Changes to a nanobody against a bacterial DUF3052 domain-containing protein

Target, DUF3052 domain-containing protein: MAKNVGYAKRSLIDKLGLKSGHRACFHGAPDDYESTLGVLPEEVTVVRQLRGEFDFIQFFTDRRAVLGKRLPALKKALKKDGMLWVSWPKKASGVPTDVTEDVVRETALGNGLVDVKVAAVDDVWSGLKLVYRKRDR

Starting nanobody, numbered sequentially along the chain: EVQLVESGGGLVQPGGSLRLSCVGSGRDFSTSIVGWYRQAPGQEPEFLARITVVGETYYADSVKGRFTISRDLAKSTVYLQMDYLKPEDTAVYYCNALILGRFSKAWGQGTQVTVSS

Folding the sequences together gives this model.
Amino acid sequence: MAKNVGYAKRSLIDKLGLKSGHRACFHGAPDDYESTLGVLPEEVTVVRQLRGEFDFIQFFTDRRAVLGKRLPALKKALKKDGMLWVSWPKKASGVPTDVTEDVVRETALGNGLVDVKVAAVDDVWSGLKLVYRKRDR
Amino acid sequence: EVQLVESGGGLVQPGGSLRLSCVGSGRDFSTSIVGWYRQAPGQEPEFLARITVVGETYYADSVKGRFTISRDLAKSTVYLQMDYLKPEDTAVYYCNALILGRFSKAWGQGTQVTVSS
């Protein structure tokens, strides 16, 4: 996506559902991702290490093996009412990847998470929003 | 590190053509994925075209058939040839380089394209 010009930053935050008071982790994110997000909602705490439990996690990967290995720890770090976005490169990005929406969905279901929303994060990254099943909360 | 300098913008009549240049510096430029984007006042930023390290190209539907991205590795330059320009193409045009591995981006400063009678 082109450089952020204000409205794009707010639109992305709204699309992702990052809200005031969230404890958040952006794991494996592009180096400039926090700059891309811009000013976060009030009282959001960004923690770089996956320690404790989070309201919001966004995990970036281009490899299905890494996704499979990391997802259990990401789920464990996720609050029961929290959200986990998994992001992978779009086909049109030209970034080599073996991750697809179906791969993310299958991996999530195998770990007891369910998908509730798909979205373009930007022109490079897709995202799938995952949550605990209602019965596991 | 990668730095980018854009050029080639200007004023052009409807139906005309322009060629934008994105000159990159740094070793990582030759192994980066380079894209062109634009933003008009009051509009969301828009992806236009992308070229990979091996020369594969991707285009947004809105410009497919009118815009052509190309790369000259010897000159460390990526071009955007824009044909059949319309007033709706008026915007600031930016290039970027996506550095694989860490997925960091380097951006150019932007160049203005104005399509008007």

All structures and binding outcomes here were predicted by computation, and none came from an experiment.

Trial 1. The starting design, the first reference, received three CDR2 changes: arginine 50 to histidine, threonine 52 to phenylalanine and tyrosine 58 to aspartate. Arg50 had formed a salt bridge with target Asp123 and a hydrogen bond to the Ala92 backbone, while Thr52 and Tyr58 lay against target Gly94. The predicted effect on binding was strongly negative. The variant could not be placed reliably, though shorter, mostly neutral histidine seemed a poor substitute for that bridge.

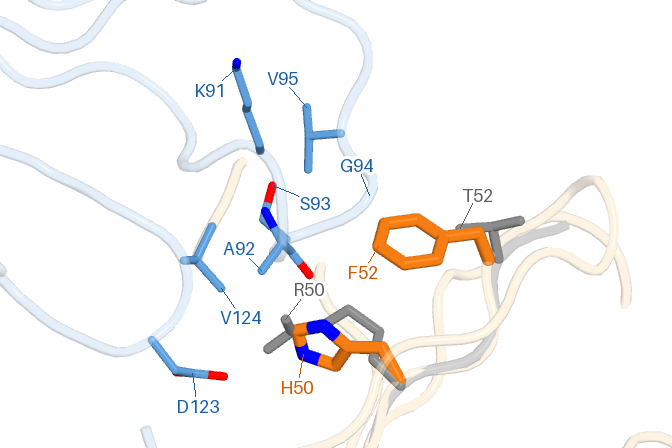
Arginine 50 to histidine and threonine 52 to phenylalanine, overlaid on the earlier pose, with old side chains gray, new ones orange and target residues, including Ala92, Gly94 and Asp123, blue. Dashes in these pictures mark polar contacts in a single prediction; a bond that most other predictions lack is treated as absent in the text.

Trial 2. In CDR3, arginine 102 went to lysine, serine 104 to threonine and lysine 105 to arginine. Arg102 had paired with target Asp31, Ser104 had grazed it, and Lys105 had paired with target Asp122. Predicted binding was higher, and this variant became the reference. Lys102 lost its bridge, but Thr104 settled against Asp31, and Arg105 reached both Asp122 and Asp123, probably through its broad guanidinium group.

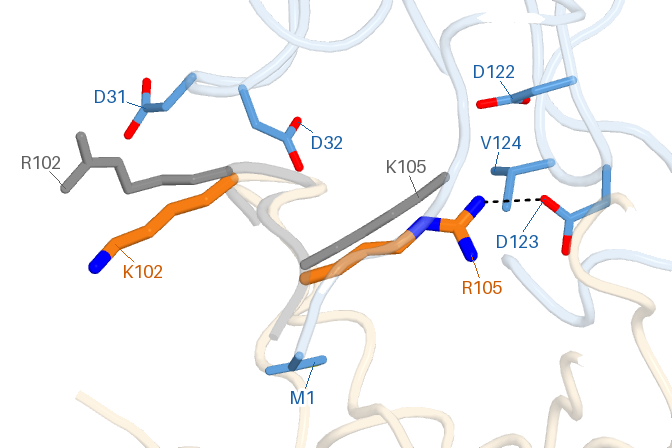
Lysine 105 to arginine and arginine 102 to lysine, near target Asp31, Asp122 and Asp123.

Trial 3. Threonine 52 went to asparagine and phenylalanine 103 to tyrosine. Thr52 had rested on target Gly94, and Phe103 on target Pro30, Asp62 and Trp125. The variant was predicted to engage the target less strongly than the reference did. Tyr103 added a hydrogen bond to Asp62, but Asn52 only brushed Gly94, a loss that may have outweighed it.

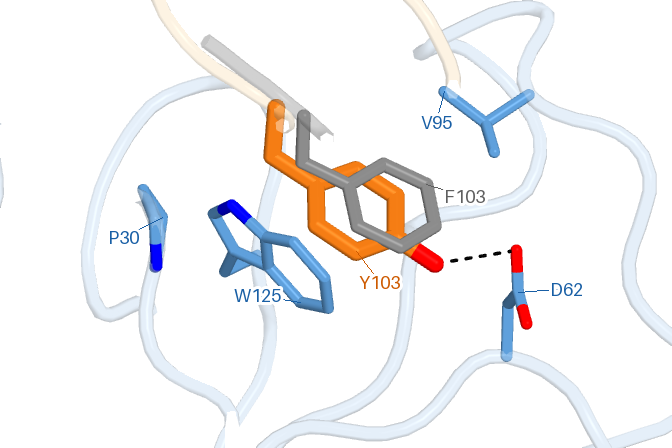
Phenylalanine 103 to tyrosine, among target Pro30, Asp62 and Trp125.

Trial 4. The changes were isoleucine 33 to leucine in CDR1, arginine 50 to lysine and arginine 105 to phenylalanine. Ile33 had covered target Gly94 and Val95, and both arginines had bridged to target Asp123. The modelled hold was much weaker. No dependable complex emerged; one bridge was necessarily gone, and lysine may not have reproduced the hydrogen bonding of Arg50.

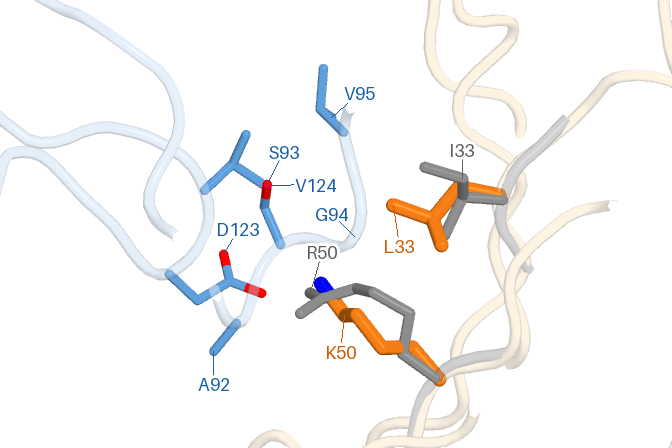
Arginine 50 to lysine and isoleucine 33 to leucine, overlaid on the earlier pose near target Gly94, Val95 and Asp123.

Trial 5. Threonine 31 went to asparagine, leucine 98 to arginine and threonine 104 to serine. Thr31 had made no lasting contact, CDR3's Leu98 had met target Val124, and Thr104 had met target Asp31. The computed effect on binding was sharply negative. The pose was uncertain, but a charge forced against valine was a plausible cause.

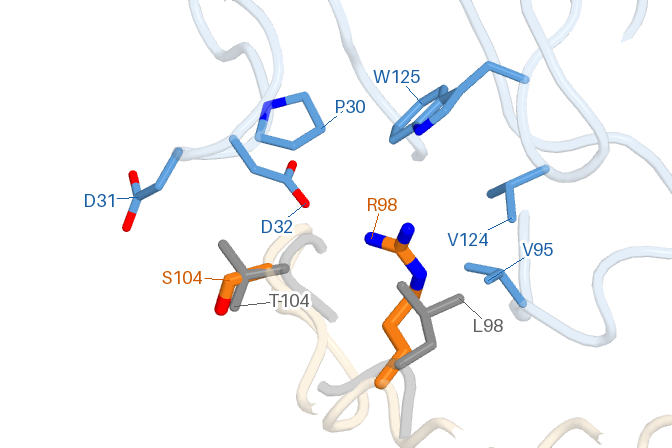
Leucine 98 to arginine and threonine 104 to serine, overlaid on the earlier pose near target Val124 and Asp31.

Trial 6. Threonine 52 went to proline, leucine 98 to isoleucine and lysine 102 to alanine. They had respectively contacted target Gly94, contacted Val124 and skimmed Pro30 and Asp31. Predicted binding was lower. Pro52 and Ile98 made only glancing contacts, and binder Tyr58 left Gly94 while gaining a hydrogen bond to the target's Lys91 backbone. Shape seemed to matter as well as hydrophobicity.

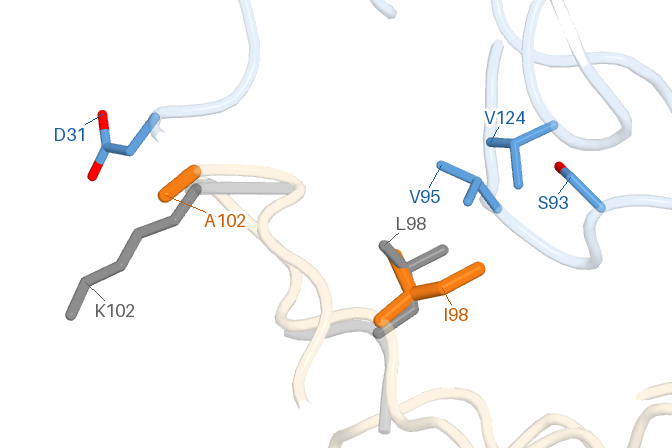
Leucine 98 to isoleucine and lysine 102 to alanine, near target Val95, Val124 and Asp31.

Trial 7. The changes were leucine 98 to tyrosine, lysine 102 to glutamate and arginine 105 to phenylalanine, at positions facing target Val124, Asp31 and the Asp122–Asp123 pair. The variant was predicted to engage the target far less strongly than the reference did. It found no settled pose, perhaps because CDR3 had traded two positive charges for a negative one beside an acidic surface.

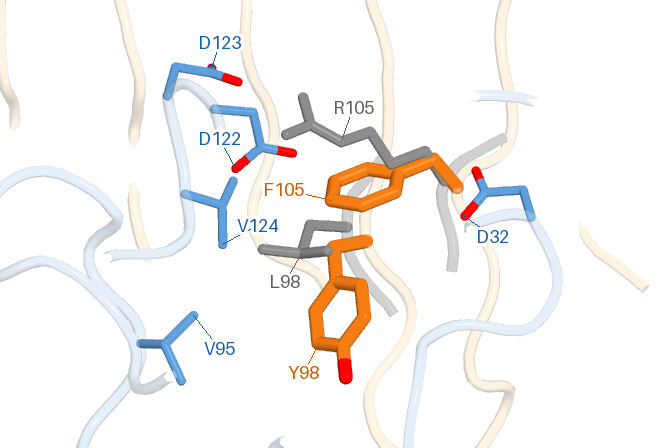
Arginine 105 to phenylalanine and leucine 98 to tyrosine, overlaid on the earlier pose near target Asp122, Asp123 and Val124.

Trial 8. Tyrosine 58 went to glutamate and phenylalanine 103 to isoleucine. Their rings had covered target Ala92 and Gly94, and target Pro30, Asp62 and Trp125, respectively. The predicted hold was much weaker. Glu58 kept only Ala92, Ile103 exchanged Pro30 for Val95, and binder Thr52 came off Gly94. A new bridge from Lys102 to target Asp31 apparently could not offset losing two flat rings.

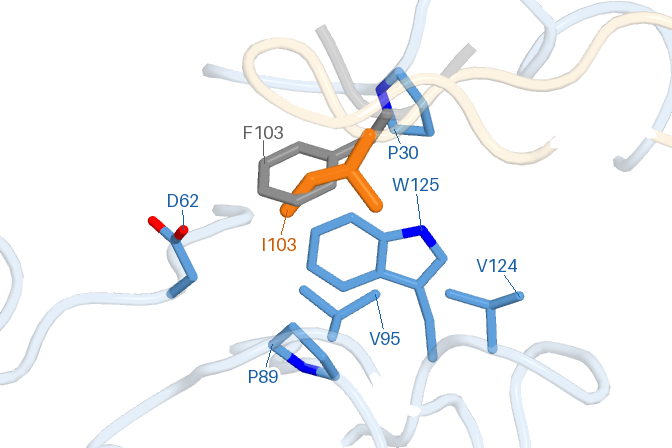
Phenylalanine 103 to isoleucine, among target Pro30, Val95 and Trp125.

Trial 9. Arginine 50 went to tyrosine and phenylalanine 103 to leucine. Arg50 had linked target Ala92, Ser93 and Asp123, while Phe103 lay by target Pro30 and Trp125. The predicted effect on binding was heavily negative. No trustworthy pose resulted, plausibly because a salt bridge and an aromatic contact disappeared together.

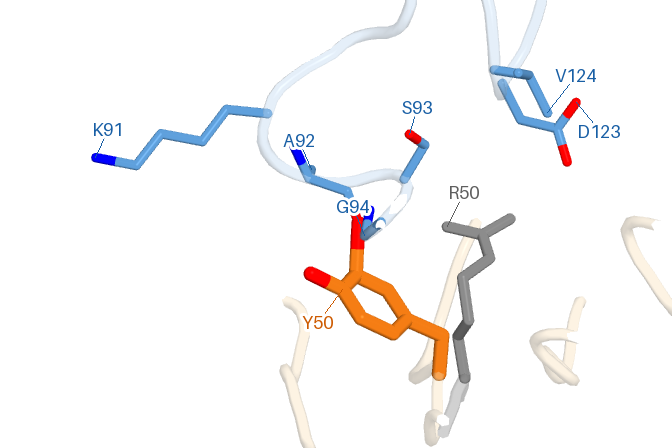
Arginine 50 to tyrosine, near target Ala92, Ser93 and Asp123.

Trial 10. Arginine 50 went to phenylalanine, lysine 102 to tyrosine and threonine 104 to phenylalanine. The first had paired with target Asp123, and the others had bordered target Asp31. Computed binding was far lower. The arrangement was unresolved, but aromatic rings were unlikely to satisfy these carboxylates.

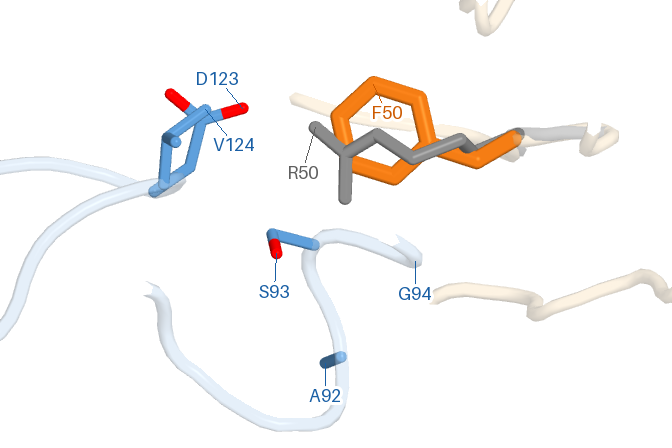
Arginine 50 to phenylalanine, overlaid on the earlier pose near target Ser93 and Asp123.

Trial 11. The changes were threonine 52 to glycine, tyrosine 58 to arginine and arginine 105 to proline. The first two had flanked target Gly94, and Arg105 had bridged target Asp122 and Asp123. The variant was predicted to engage the target much less strongly than the reference did. The pose shifted: Gly52 scarcely reached Gly94, Arg58 kept only Ala92, and Pro105 made no lasting contact. New CDR3 backbone hydrogen bonds to target Asp31 and Asp32 seemingly did not compensate.

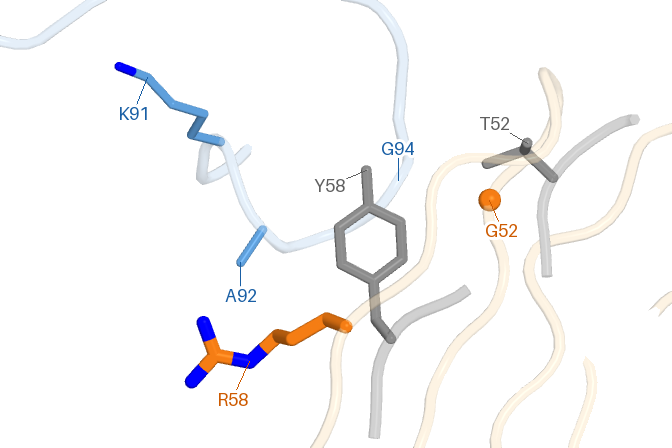
Tyrosine 58 to arginine and threonine 52 to glycine, near target Ala92 and Gly94.

Trial 12. Valine 53 went to proline in CDR2, and lysine 102 back to arginine. Val53 had made no steady contact, and Lys102 had only skimmed target Pro30 and Asp31. The predicted hold was stronger, and both changes entered the reference. Arg102 regained its salt bridge to Asp31, the likeliest explanation, although Pro53, still without contacts, may have stiffened its loop.

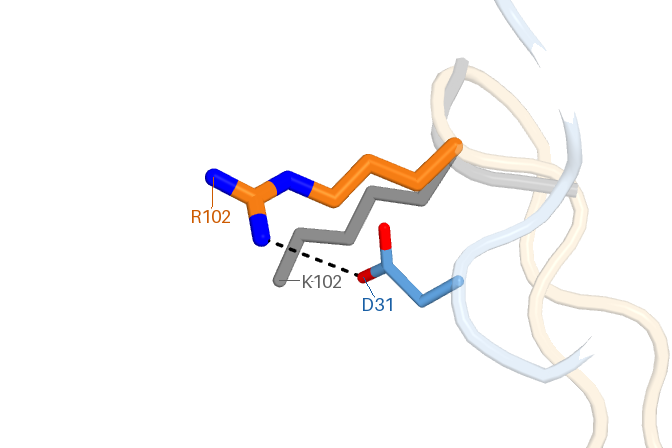
Lysine 102 to arginine, beside target Asp31.

Trial 13. Isoleucine 33 went to aspartate, leucine 98 to serine and phenylalanine 103 to tryptophan. Together they had covered target Gly94, Val95, Val124 and Trp125, among others. The modelled effect on binding was severely negative. No reliable complex formed, probably because two hydrophobic contacts turned polar, so the larger ring could not be judged separately.

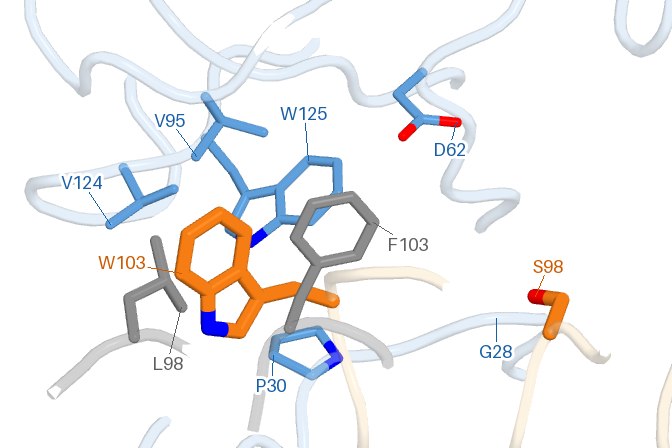
Phenylalanine 103 to tryptophan and leucine 98 to serine, near target Val95, Val124 and Trp125.

Trial 14. Tyrosine 58 went to serine and phenylalanine 103 to tyrosine. Tyr58 had lain over target Ala92 and Gly94, and Phe103 against target Pro30, Asp62, Val95 and Trp125. Predicted binding was lower. Ser58 hydrogen-bonded to the Ala92 backbone, and Tyr103 to Asp62 while leaving Val95. The new bonds probably did not repay the lost packing.

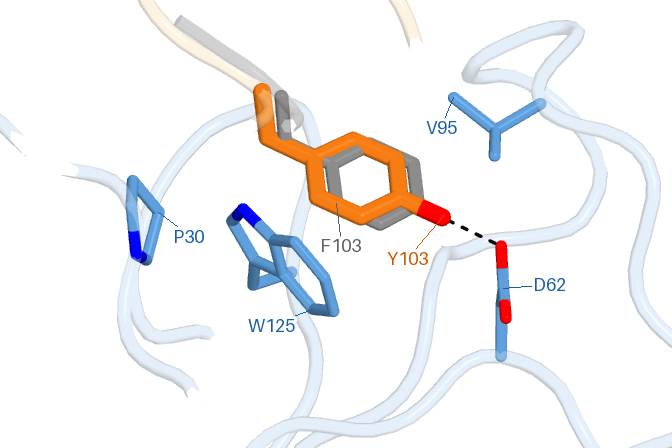
Phenylalanine 103 to tyrosine, with target Asp62, Val95 and Trp125.

Trial 15. The changes were isoleucine 33 to histidine, arginine 102 to methionine and arginine 105 to aspartate. Ile33 had met target Gly94 and Val95, and the arginines had paired with target Asp31, Asp122 and Asp123. The variant was predicted to engage the target far less strongly than the reference did. Its placement was uncertain; lost bridges and repulsion from Asp105 were likely contributors.

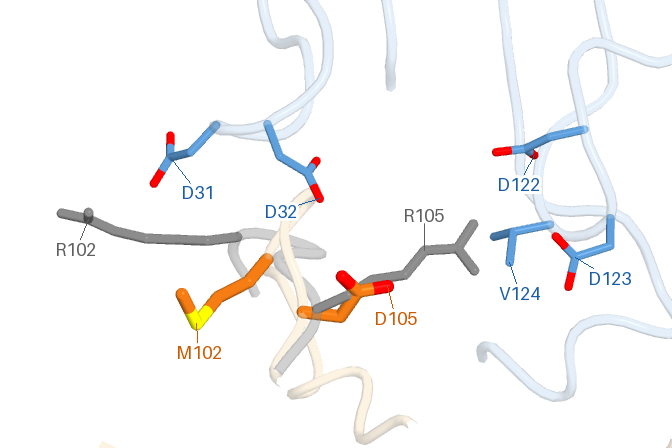
Arginine 105 to aspartate and arginine 102 to methionine, overlaid on the earlier pose near target Asp31, Asp122 and Asp123.

Trial 16. Tyrosine 58 went to phenylalanine, phenylalanine 103 to leucine and arginine 105 to serine. They had faced target Ala92 and Gly94, the patch around Trp125, and Asp122 and Asp123, respectively. The computed hold was much weaker. Phe58 kept both contacts, but Leu103 lost Pro30 and Ser105 merely grazed target Asp32, which pointed to the CDR3 changes.

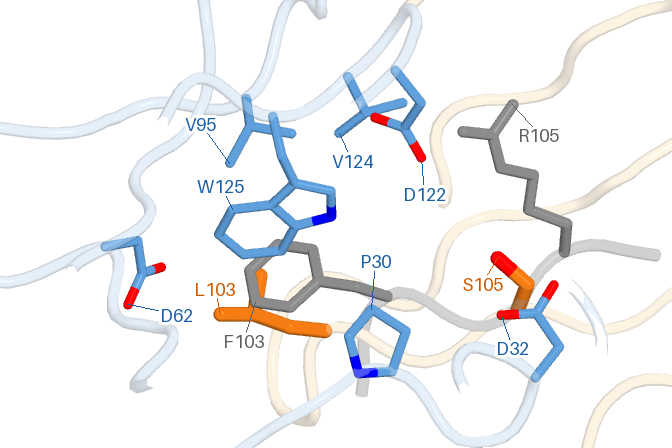
Phenylalanine 103 to leucine and arginine 105 to serine, near target Pro30, Asp122 and Trp125.

Trial 17. Aspartate 28 went to leucine in CDR1, glycine 101 to proline and phenylalanine 103 to tyrosine. Only Phe103 had made steady contacts, with target Pro30, Asp62, Val95 and Trp125. The predicted effect on binding was positive, and this became the reference. Tyr103 hydrogen-bonded to Asp62, kept its nonpolar neighbours and added Val124, though binder Thr104 lost its packing against Asp31. Leu28 and Pro101 made no steady contacts. Since Tyr103 had also appeared in two weaker variants, its benefit may have depended on intact CDR2 packing or on Pro101 shaping the loop.

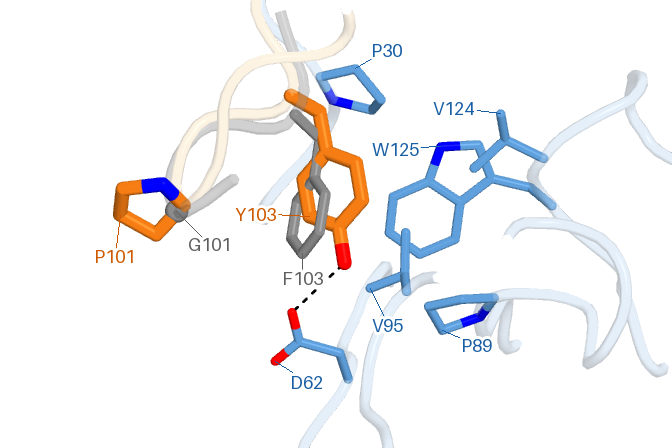
Phenylalanine 103 to tyrosine and glycine 101 to proline, near target Pro30, Asp62, Val124 and Trp125.

This last variant was the best overall, with a confidently modelled interface and far better predicted binding than the start. It carried Leu28, Pro53, Pro101, Tyr103, Thr104 and Arg105.

Final nanobody: EVQLVESGGGLVQPGGSLRLSCVGSGRLFSTSIVGWYRQAPGQEPEFLARITPVGETYYADSVKGRFTISRDLAKSTVYLQMDYLKPEDTAVYYCNALILPRYTRAWGQGTQVTVSS

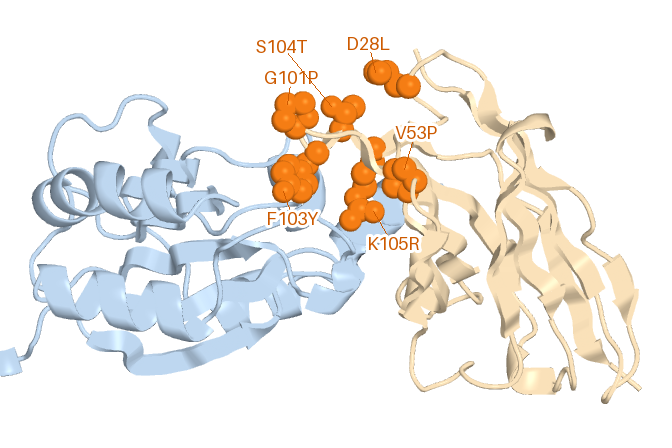
The whole final complex, with the target pale blue, the binder pale orange and side chains that differ from the start as orange spheres.

The predictions favored arginines facing the target's acidic loops: binder Arg50 at Asp123 and the Ala92–Ser93 backbone, Arg105 across Asp122 and Asp123, and Arg102 beside Asp31, which Thr104 hydrogen-bonded in the final model. Framework Tyr37 and Phe47 also met Asp123.

They also favored close packing, with binder Ile33, Leu98 and Leu100 against target Val95 and Val124, Thr52 and a ring at 58 over target Gly94, and an aromatic at 103 between target Pro30 and Trp125, where tyrosine could also hydrogen-bond to Asp62.

They disfavored replacing Arg50, removing or reversing the charge at 105, putting polar side chains at 33 or 98, and trading the rings at 58 or 103 for nonaromatic side chains. Every trial combined changes, so these preferences remained inferences from recurring patterns.